Reading a nanobody interface, mutant by mutant

The target is a carboxypeptidase regulatory-like domain-containing protein from a Methylobacteriaceae bacterium, and the binder is a nanobody. All structures and binding effects here come from computation rather than measurement.

Target sequence: MSNLNAGKIALAVAAAATMFASLNAPAKAQNLPLVGVWTESVHDAQGKPFAVIVDEFRADGMIHVRMMVTNGITDYVGRYEVASASTITVRFDDYGPKQNCVAVCLPIPPVVPMGVVQTMNVQFPNDYTMVINGEEFHRQM

Starting nanobody: QVQLVESGGALVQPGGSLRLSCAASGFTGPIYLARWYRQAPGKEREWVAGMLFDDDSTSYEDSVKGRFTISRDDARNTVYLQMNSLKPEDTAVYYCNVFQWRTYWGQGTQVTVSS

The predicted pose of the binder on its target:
């Protein structure tokens, strides 16, 4: 950064802030087509439907996972970041429902690790298919 | 961190028996199902056996029915594959696979059946 007069000092401060932001920004793969809604149908060994997993990635960095298993639906919300061309990180911060109340209230523990940063490998064979841990998700938007 | 570690693979003679183990660690909630797969040299990975944890119901690929048994031990957090009446065509790397909210795979254990 060169020394500047008052007007150039203001411009240089803005330019330095821009360069500082660029130097401190993590490298992101700009072409990961994550944003949208993705669905995986999980089948048991006999080919019978067992679960549906819906992943929503929002442009603002929010992630929402809905698990529909047998007789229950559970929702998990958190944040994601693109870490490289083939990896993302996620951290789930809340989920529901947390209890089932019929005669008494029994807790429903989460199956997704809460508050823990996780790294996932992601691949996009095409614009409509995402692969996580060797399992295919299909775009719904 | 979630981990699946298979063990128990060995060299055995035809007609012999082995028990494979899949030790699970780092899971913070229930596992919904476990599966065993195998991959022979030059072949694609194929499903062998599966178990639903809700009711312990099991299913098997036709070529292993009556010979192989999937089971679990909740106290040890371990899934087993008991393999009896082994044949040379059972030679493969055997992989453990579980589904919770994502699918997880082990590293595999080698089973070799030869005379």
């Amino acid at each position: 950064m060169s020394n500047l007069n008052a007007g150039k000092i203001a411009l240089a401060v803005a330019a330095a802030a821009t360069m500082f932001a660029s130097l401190n920004a993590p490298a992101k793969a700009q072409n990961l087509p994550l944003v949208g809604v993705w669905t995986e149908s999980v089948h048991d060994a006999q080919g019978k439907p067992f679960a549906v997993i819906v992943d929503e990635f929002r442009a603002d960095g929010m992630i929402h996972v809905r698990m529909m298993v047998t007789n229950g639906i559970t929702d998990y919300v958190g944040r994601y970041e693109v870490a490289s061309a083939s990896t993302i990180t996620v951290r789930f911060d809340d989920y529901g429902p947390k209890q089932n109340c019929v005669a008494v209230c029994l807790p429903i523990p989460p199956v997704v690790p809460m508050g823990v940063v996780q790294t996932m490998n992601v691949q996009f064979p095409n614009d409509y298919t995402m692969v996580i841990n060797g399992e295919e998700f299909h775009r719904q938007m | 961190q979630v981990q699946l570690v298979e063990s128990g693979g060995a060299l055995v003679q035809p007609g012999g028996s082995l028990r494979l183990s899949c030790a699970a660690s780092g899971f913070t909630g229930p596992i919904y199902l476990a599966r065993w797969y195998r991959q022979a040299p030059g072949k694609e990975r194929e499903w062998v056996a599966g178990m639903l944890f809700d009711d312990d119901s099991t299913s098997y690929e036709d070529s292993v029915k009556g010979r192989f048994t999937i089971s679990r031990d909740d106290a040890r957090n371990t899934v087993y594959l008991q393999m009896n009446s082994l044949k040379p065509e059972d030679t493969a790397v055997y992989y453990c696979n579980v589904f919770q909210w994502r699918t997880y795979w082990g590293q595999g254990t080698q089973v070799t059946v030869s005379s």

Residues are numbered sequentially along each chain, not by an antibody scheme. In the starting design, CDR3 lies against the target's strands and neighboring loops. The binder's Phe99 and Trp101 meet hydrophobic side chains, Arg102 forms a salt bridge with target Asp55, and Thr103 makes a backbone hydrogen bond to target Asn133. From CDR1 and CDR2, Tyr32, Leu33 and Leu52 gather around target Phe50. Every mutation is made in the binder, and each mutant is compared with its parent, the best design so far.

What does Asp54→Thr + Trp101→Ile do? Prediction: computed binding goes down, and no reliable pose emerges. In the parent, CDR2's Asp54 only grazes target Thr70, while CDR3's Trp101 covers target Met67, Phe92, Val111 and Val112. Isoleucine may be too small for that patch, though the paired mutations cannot be separated.

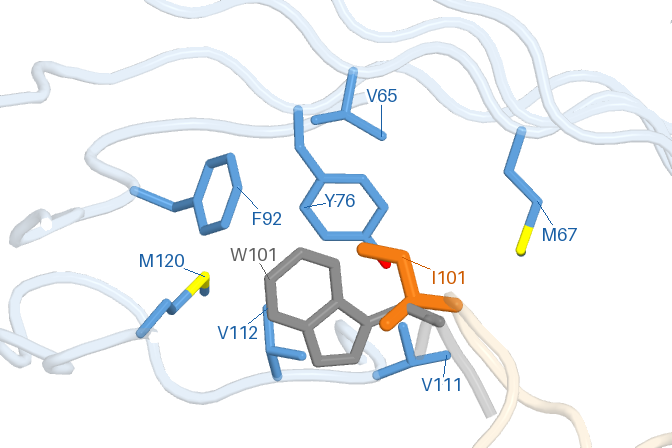
Trp101→Ile near target Met67, Phe92, Val111 and Val112, with the old side chain gray, the new one orange and target residues blue. In every panel, a dashed line is a polar contact in that particular model; the discussion ignores those that don't recur across predictions.

How does Ser59→Thr in CDR2 fare? Prediction: the mutation is neutral. Threonine's extra methyl group turns a glancing contact with target Ala45 and Gln46 into packing, but with no computed benefit, so the parent stays.

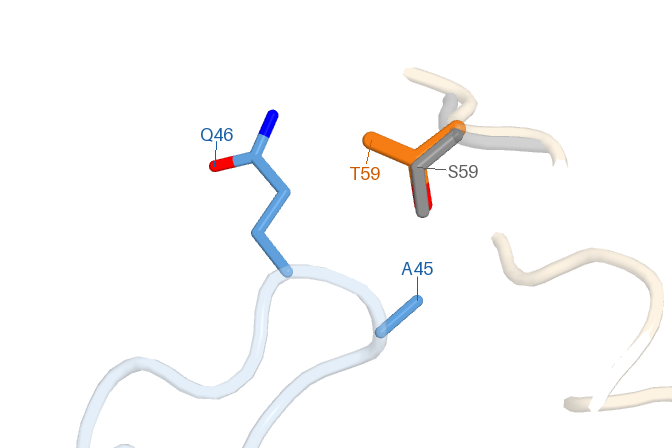
Ser59→Thr beside target Ala45 and Gln46.

What about Tyr32→Gly + Phe99→Tyr? Prediction: the pair is strongly deleterious, leaving the pose uncertain. Glycine removes a ring that lay against target Phe50, Met67, Val69 and Val111. Tyrosine adds a hydroxyl where Phe99 met the nonpolar target residues Val42, Phe50, Ala51 and Ile53. Either could be costly.

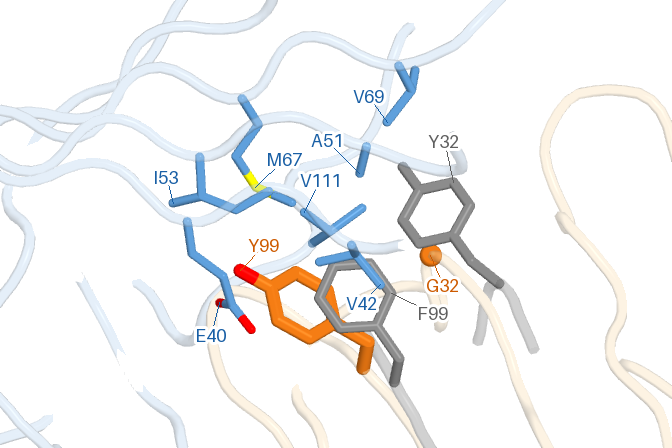
Tyr32→Gly + Phe99→Tyr near target Val42, Ile53, Met67 and Val111.

And Tyr32→Trp + Thr58→Val? Prediction: this mutant is expected to be a much weaker binder, with no dependable pose. CDR2's Thr58 hardly reached target Gln46, so crowding by the larger ring at 32 is a plausible but untested explanation.

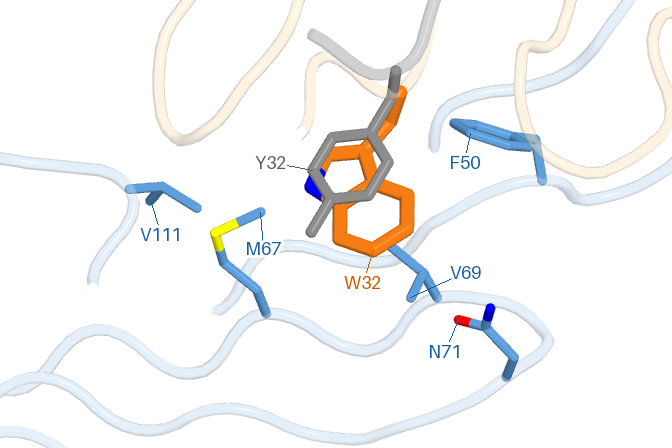
Tyr32→Trp among target Phe50, Met67, Val69 and Val111.

What follows from Leu52→Val + Asp54→Ala in CDR2? Prediction: computed binding goes up, and this mutant becomes the parent. Position 52 trades target Phe50 for Asp44, while Ala54 makes no lasting contact. The binder's Leu33 also reaches target Asp44, and Ser59 settles against target Ala45. A closer fit to this target loop may explain the gain.

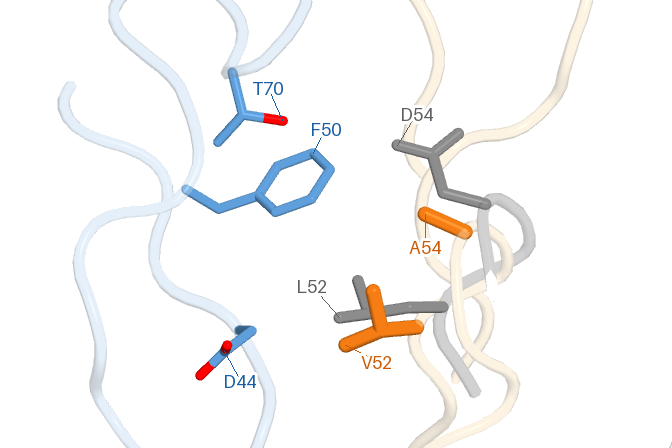
Leu52→Val + Asp54→Ala with target Asp44, Phe50 and Thr70.

Does Pro30→Asn in CDR1 matter? Prediction: computed binding is essentially unchanged, and the parent is retained. Proline rests on target Val111 and asparagine only brushes it, suggesting that this contact contributes little.

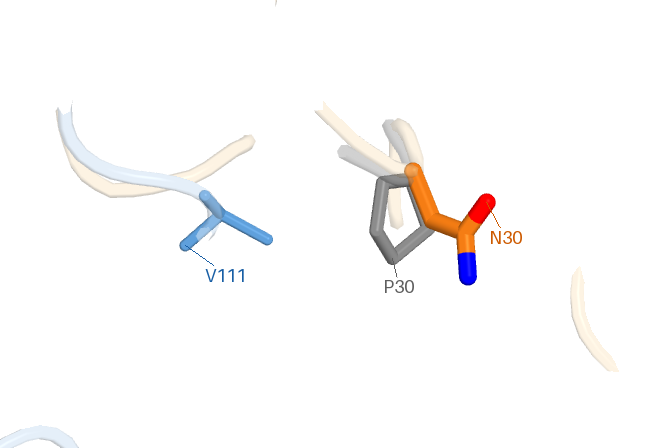
Pro30→Asn next to target Val111.

What happens with Arg102→Leu in CDR3? Prediction: the mutation is computed to be very unfavorable, and the pose becomes unreliable. Arginine both pairs with target Asp55 and lies against target Ile132. Leucine can offer nonpolar packing but no positive charge, so the missing salt bridge is a likely cause.

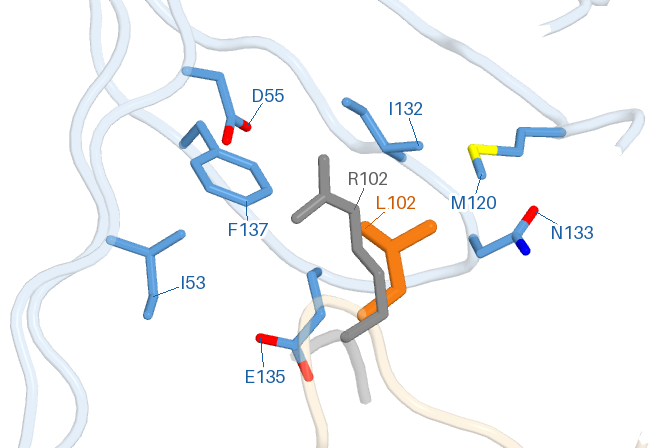
Arg102→Leu near target Asp55, Ile132 and Glu135.

How about Pro30→Asn + Val52→Asn? Prediction: the pair is beneficial, and both mutations are carried forward. Asn52 keeps valine's packing on target Asp44 and adds a hydrogen bond, as suits an amide facing a carboxylate. Asn30 again only brushes target Val111, and the binder's Tyr32 leaves target Val69. Since Pro30→Asn alone was neutral in the same parent, Asn52 probably supplies the gain.

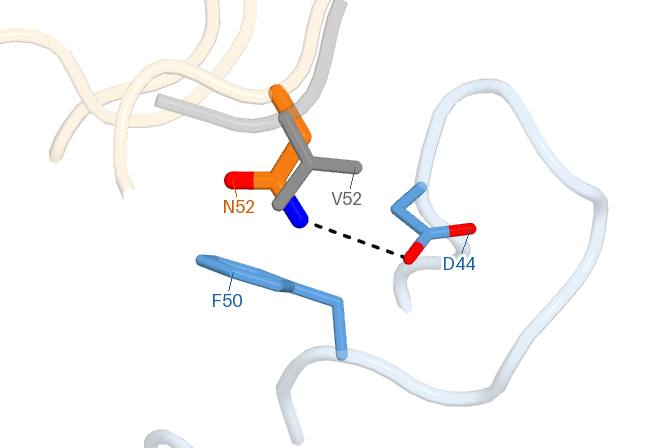
Val52→Asn beside target Asp44 and Phe50.

What is the effect of Thr103→Ser in CDR3? Prediction: computed binding falls. Serine still lies against target Glu135 and now hydrogen-bonds to it, and the binder's Arg35 gains a salt bridge there. However, the backbone hydrogen bond to target Asn133 disappears, and Phe99 loses target Ala51. Threonine's branched side chain may hold CDR3 in a more suitable shape.

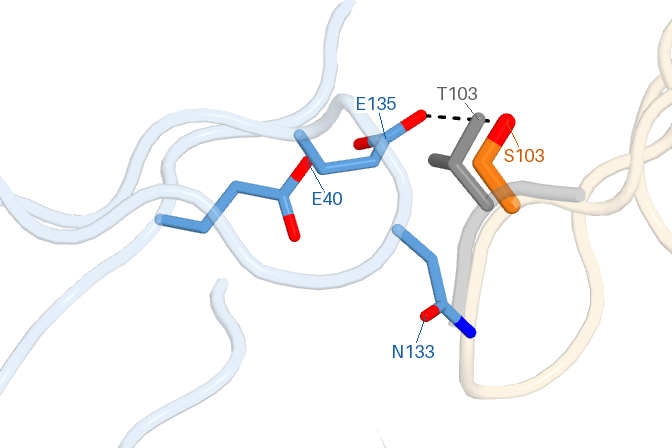
Thr103→Ser near target Glu40, Asn133 and Glu135.

What does Ser57→Tyr in CDR2 bring? Prediction: this mutant is expected to be a stronger binder and takes over as parent. Serine scarcely reached target Gln46, whereas tyrosine lies across target Ala45 and Gln46. The binder's Asn52 now packs against target Ala45 and hydrogen-bonds to its backbone. Covering this loop apparently outweighs the loss of Thr58's backbone hydrogen bond to target Gln46.

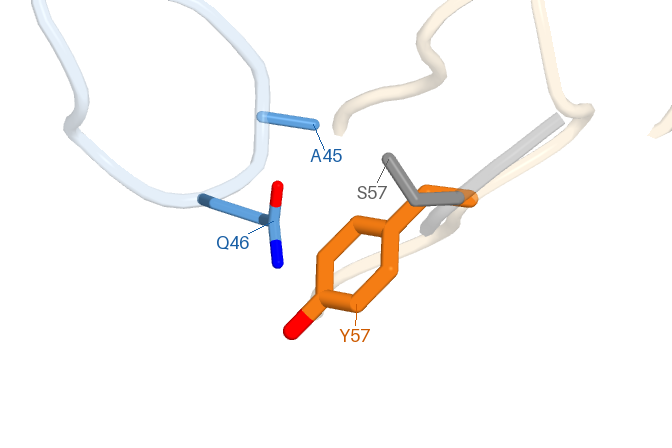
Ser57→Tyr beside target Ala45 and Gln46.

How does Tyr32→Leu + Phe99→Trp compare? Prediction: the combination is computed to be unfavorable. Leu32 keeps target Phe50, by now Tyr32's only packing partner, and Trp99 retains all of phenylalanine's partners. The binder's Trp101 loses target Val111, hinting at a disturbed fit, but the contacts do not show which mutation is responsible.

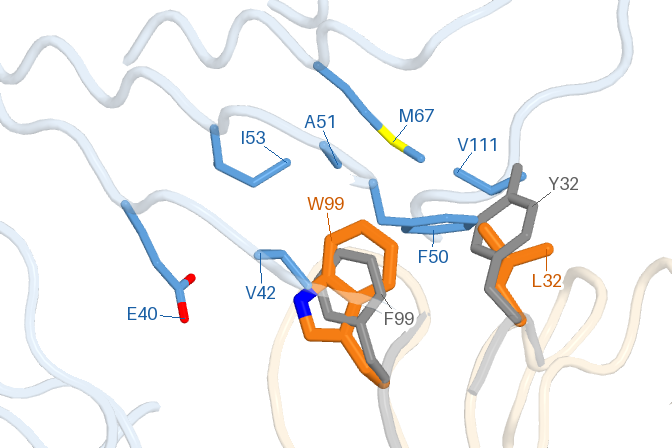
Tyr32→Leu + Phe99→Trp near target Val42, Phe50, Ile53 and Val111.

What comes of Tyr32→Gln + Leu33→Arg in CDR1? Prediction: computed binding drops sharply. Gln32 still meets target Phe50, but Arg33 leaves that ring, staying on target Asp44 and hydrogen-bonding to the backbone of target His43. Gln100 gains a hydrogen bond to target Val111's backbone. Meanwhile, Ser59 loses target Ala45, Arg102 loses target Ile132, and Thr103 loses its bond to target Asn133. Polar replacements here seem to unsettle the wider interface.

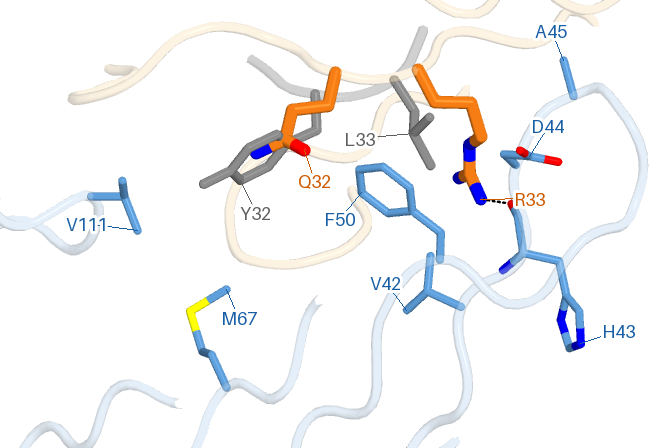
Tyr32→Gln + Leu33→Arg near target His43, Asp44 and Phe50.

Does Ala54→Asp, restoring the original residue, make a difference? Prediction: it is neutral, so alanine stays. Neither side chain holds a steady contact with the target, which suggests that position 52 mattered more when the two first changed together.

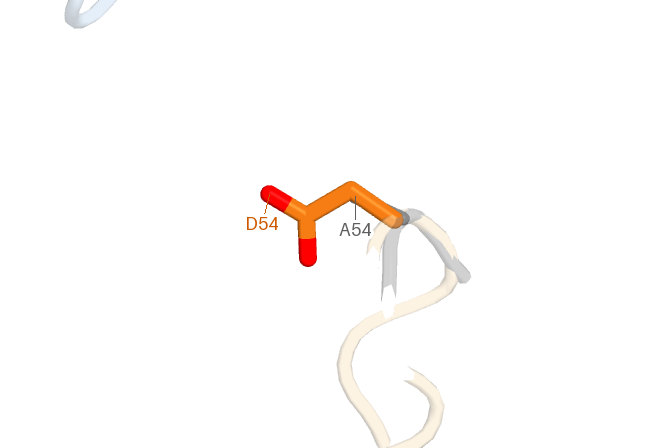
Ala54→Asp, with no target residue close enough to draw.

What about Tyr32→His + Arg35→Pro in CDR1? Prediction: the pair is severely deleterious and yields no trustworthy pose. Histidine puts a smaller, more polar ring where tyrosine met target Phe50. Arg35 only skimmed target Val42 and His43, but proline could distort the nanobody's own strand, so the cause remains open.

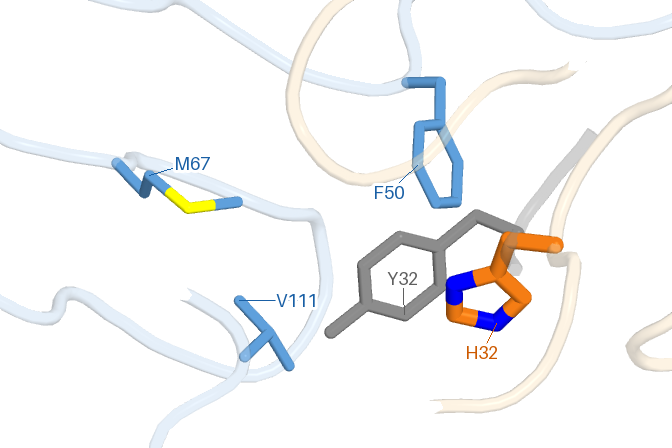
Tyr32→His, laid onto the parent's pose, near target Phe50, Met67 and Val111.

What does Phe99→Ser do by itself? Prediction: computed binding falls steeply, and the pose shifts. Serine makes no stable contact where phenylalanine covered target Val42, Phe50, Ala51 and Ile53. Tyr32 moves from target Phe50 to Met67, Leu33 loses target Asp44, and Thr28 loses target Pro113. Asn30 gains hydrogen bonds to the backbone of target Pro110 and Val111, without making up the difference. The ring at 99 appears to anchor the binder.

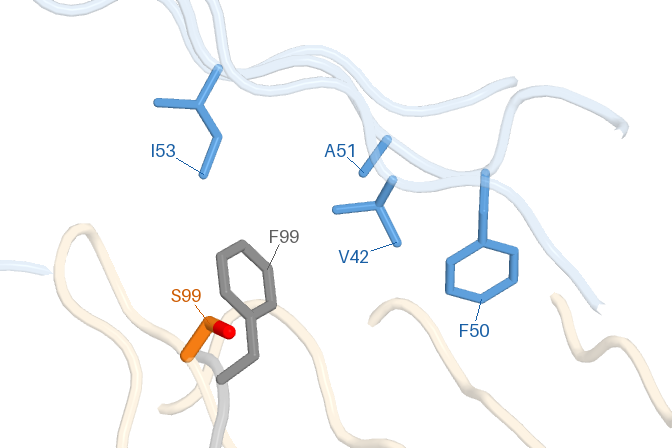
Phe99→Ser beside target Val42, Phe50, Ala51 and Ile53.

And Phe99→Ser + Arg102→Lys? Prediction: this mutant is expected to bind far more weakly, and its pose is unresolved. Lysine keeps the positive charge that arginine offered target Asp55. Because Ser99 alone is already so damaging, this says little about whether lysine could serve.

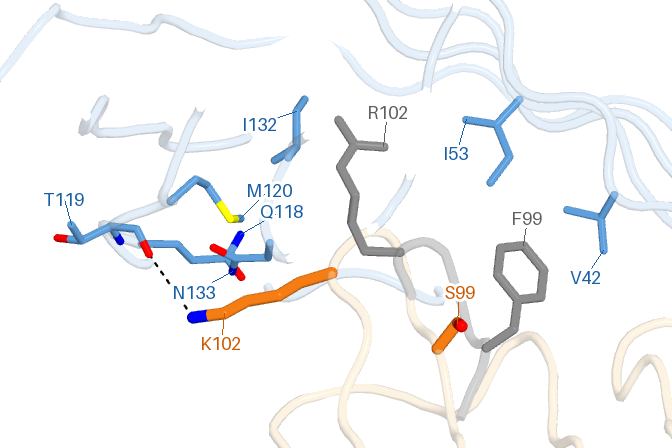
Phe99→Ser + Arg102→Lys near target Val42, Ile53 and Ile132.

How does Tyr57→Ser + Gln100→Thr turn out? Prediction: the pair is computed to be unfavorable. Ser57 barely reaches target Gln46, and Asn52 loses its packing on target Asp44 and Ala45 and its bond to the latter's backbone. In CDR3, Thr100 gives up target Val111 and only grazes Met67. Thr28 and Gly29 gain hydrogen bonds to target Pro110's backbone, as does Arg35 to target His43's. The loss fits the earlier benefit of Tyr57, though Thr100 may contribute.

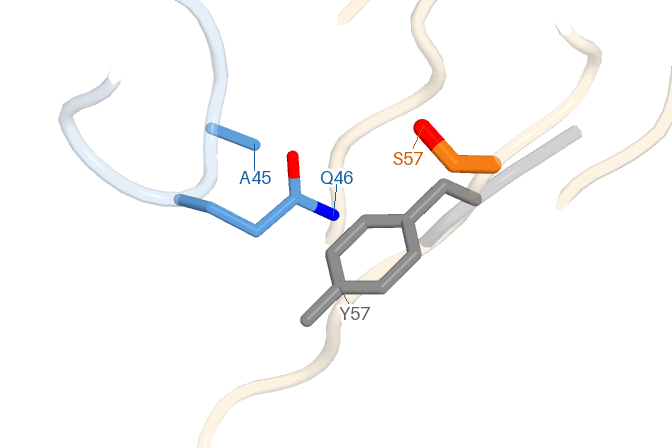
Tyr57→Ser beside target Ala45 and Gln46.

What results from Met51→Ala + Arg102→Phe? Prediction: computed binding goes far down, with no credible pose. CDR2's Met51 had little contact with target Ala45, though it may support the nanobody's fold. Phenylalanine, like leucine before it, cannot form a salt bridge with target Asp55, a likely part of the problem.

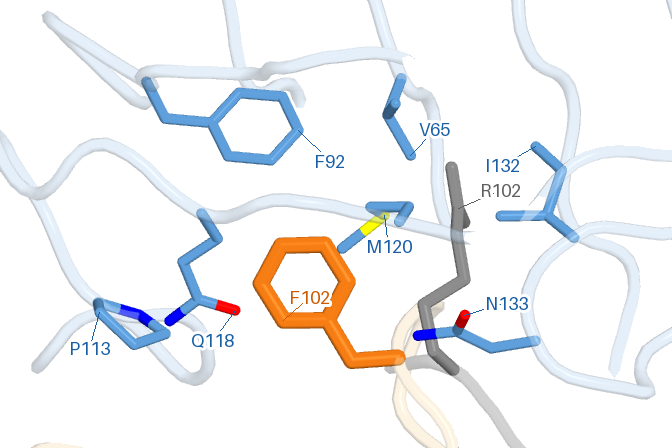
Arg102→Phe near target Phe92, Met120 and Ile132.

The best design overall carries Pro30→Asn + Leu52→Asn + Asp54→Ala + Ser57→Tyr. It is predicted to bind much more strongly than the starting design, with a confidently modelled interface.

Final nanobody: QVQLVESGGALVQPGGSLRLSCAASGFTGNIYLARWYRQAPGKEREWVAGMNFADDYTSYEDSVKGRFTISRDDARNTVYLQMNSLKPEDTAVYYCNVFQWRTYWGQGTQVTVSS

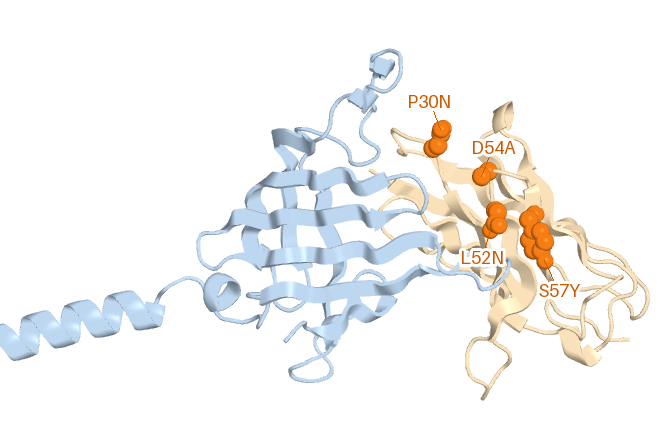
The whole final complex, with the target pale blue, the binder pale orange and the side chains that differ from the start as orange spheres.

The predictions favor a binder with a hydrophobic CDR3 core: Phe99 over target Val42, Phe50, Ala51 and Ile53, and Trp101 over target Val65, Met67, Phe92 and Val111 to Pro113. Beside it, they favor Arg102 paired with target Asp55 and Thr103 bonded through its backbone to target Asn133. Tyr32 and Leu33 are best kept against target Phe50, although they were only changed in paired mutations.

The modelled gains come from CDR2, along target Asp44 to Gln46, with a small hydrogen-bonding amide at 52 and an aromatic ring at 57. Binder positions 30, 54 and 59 tolerate the substitutions tried. The predictions argue against a small polar residue at 99, a nonpolar residue at 102, serine at 103, and trading established packing for scattered new hydrogen bonds.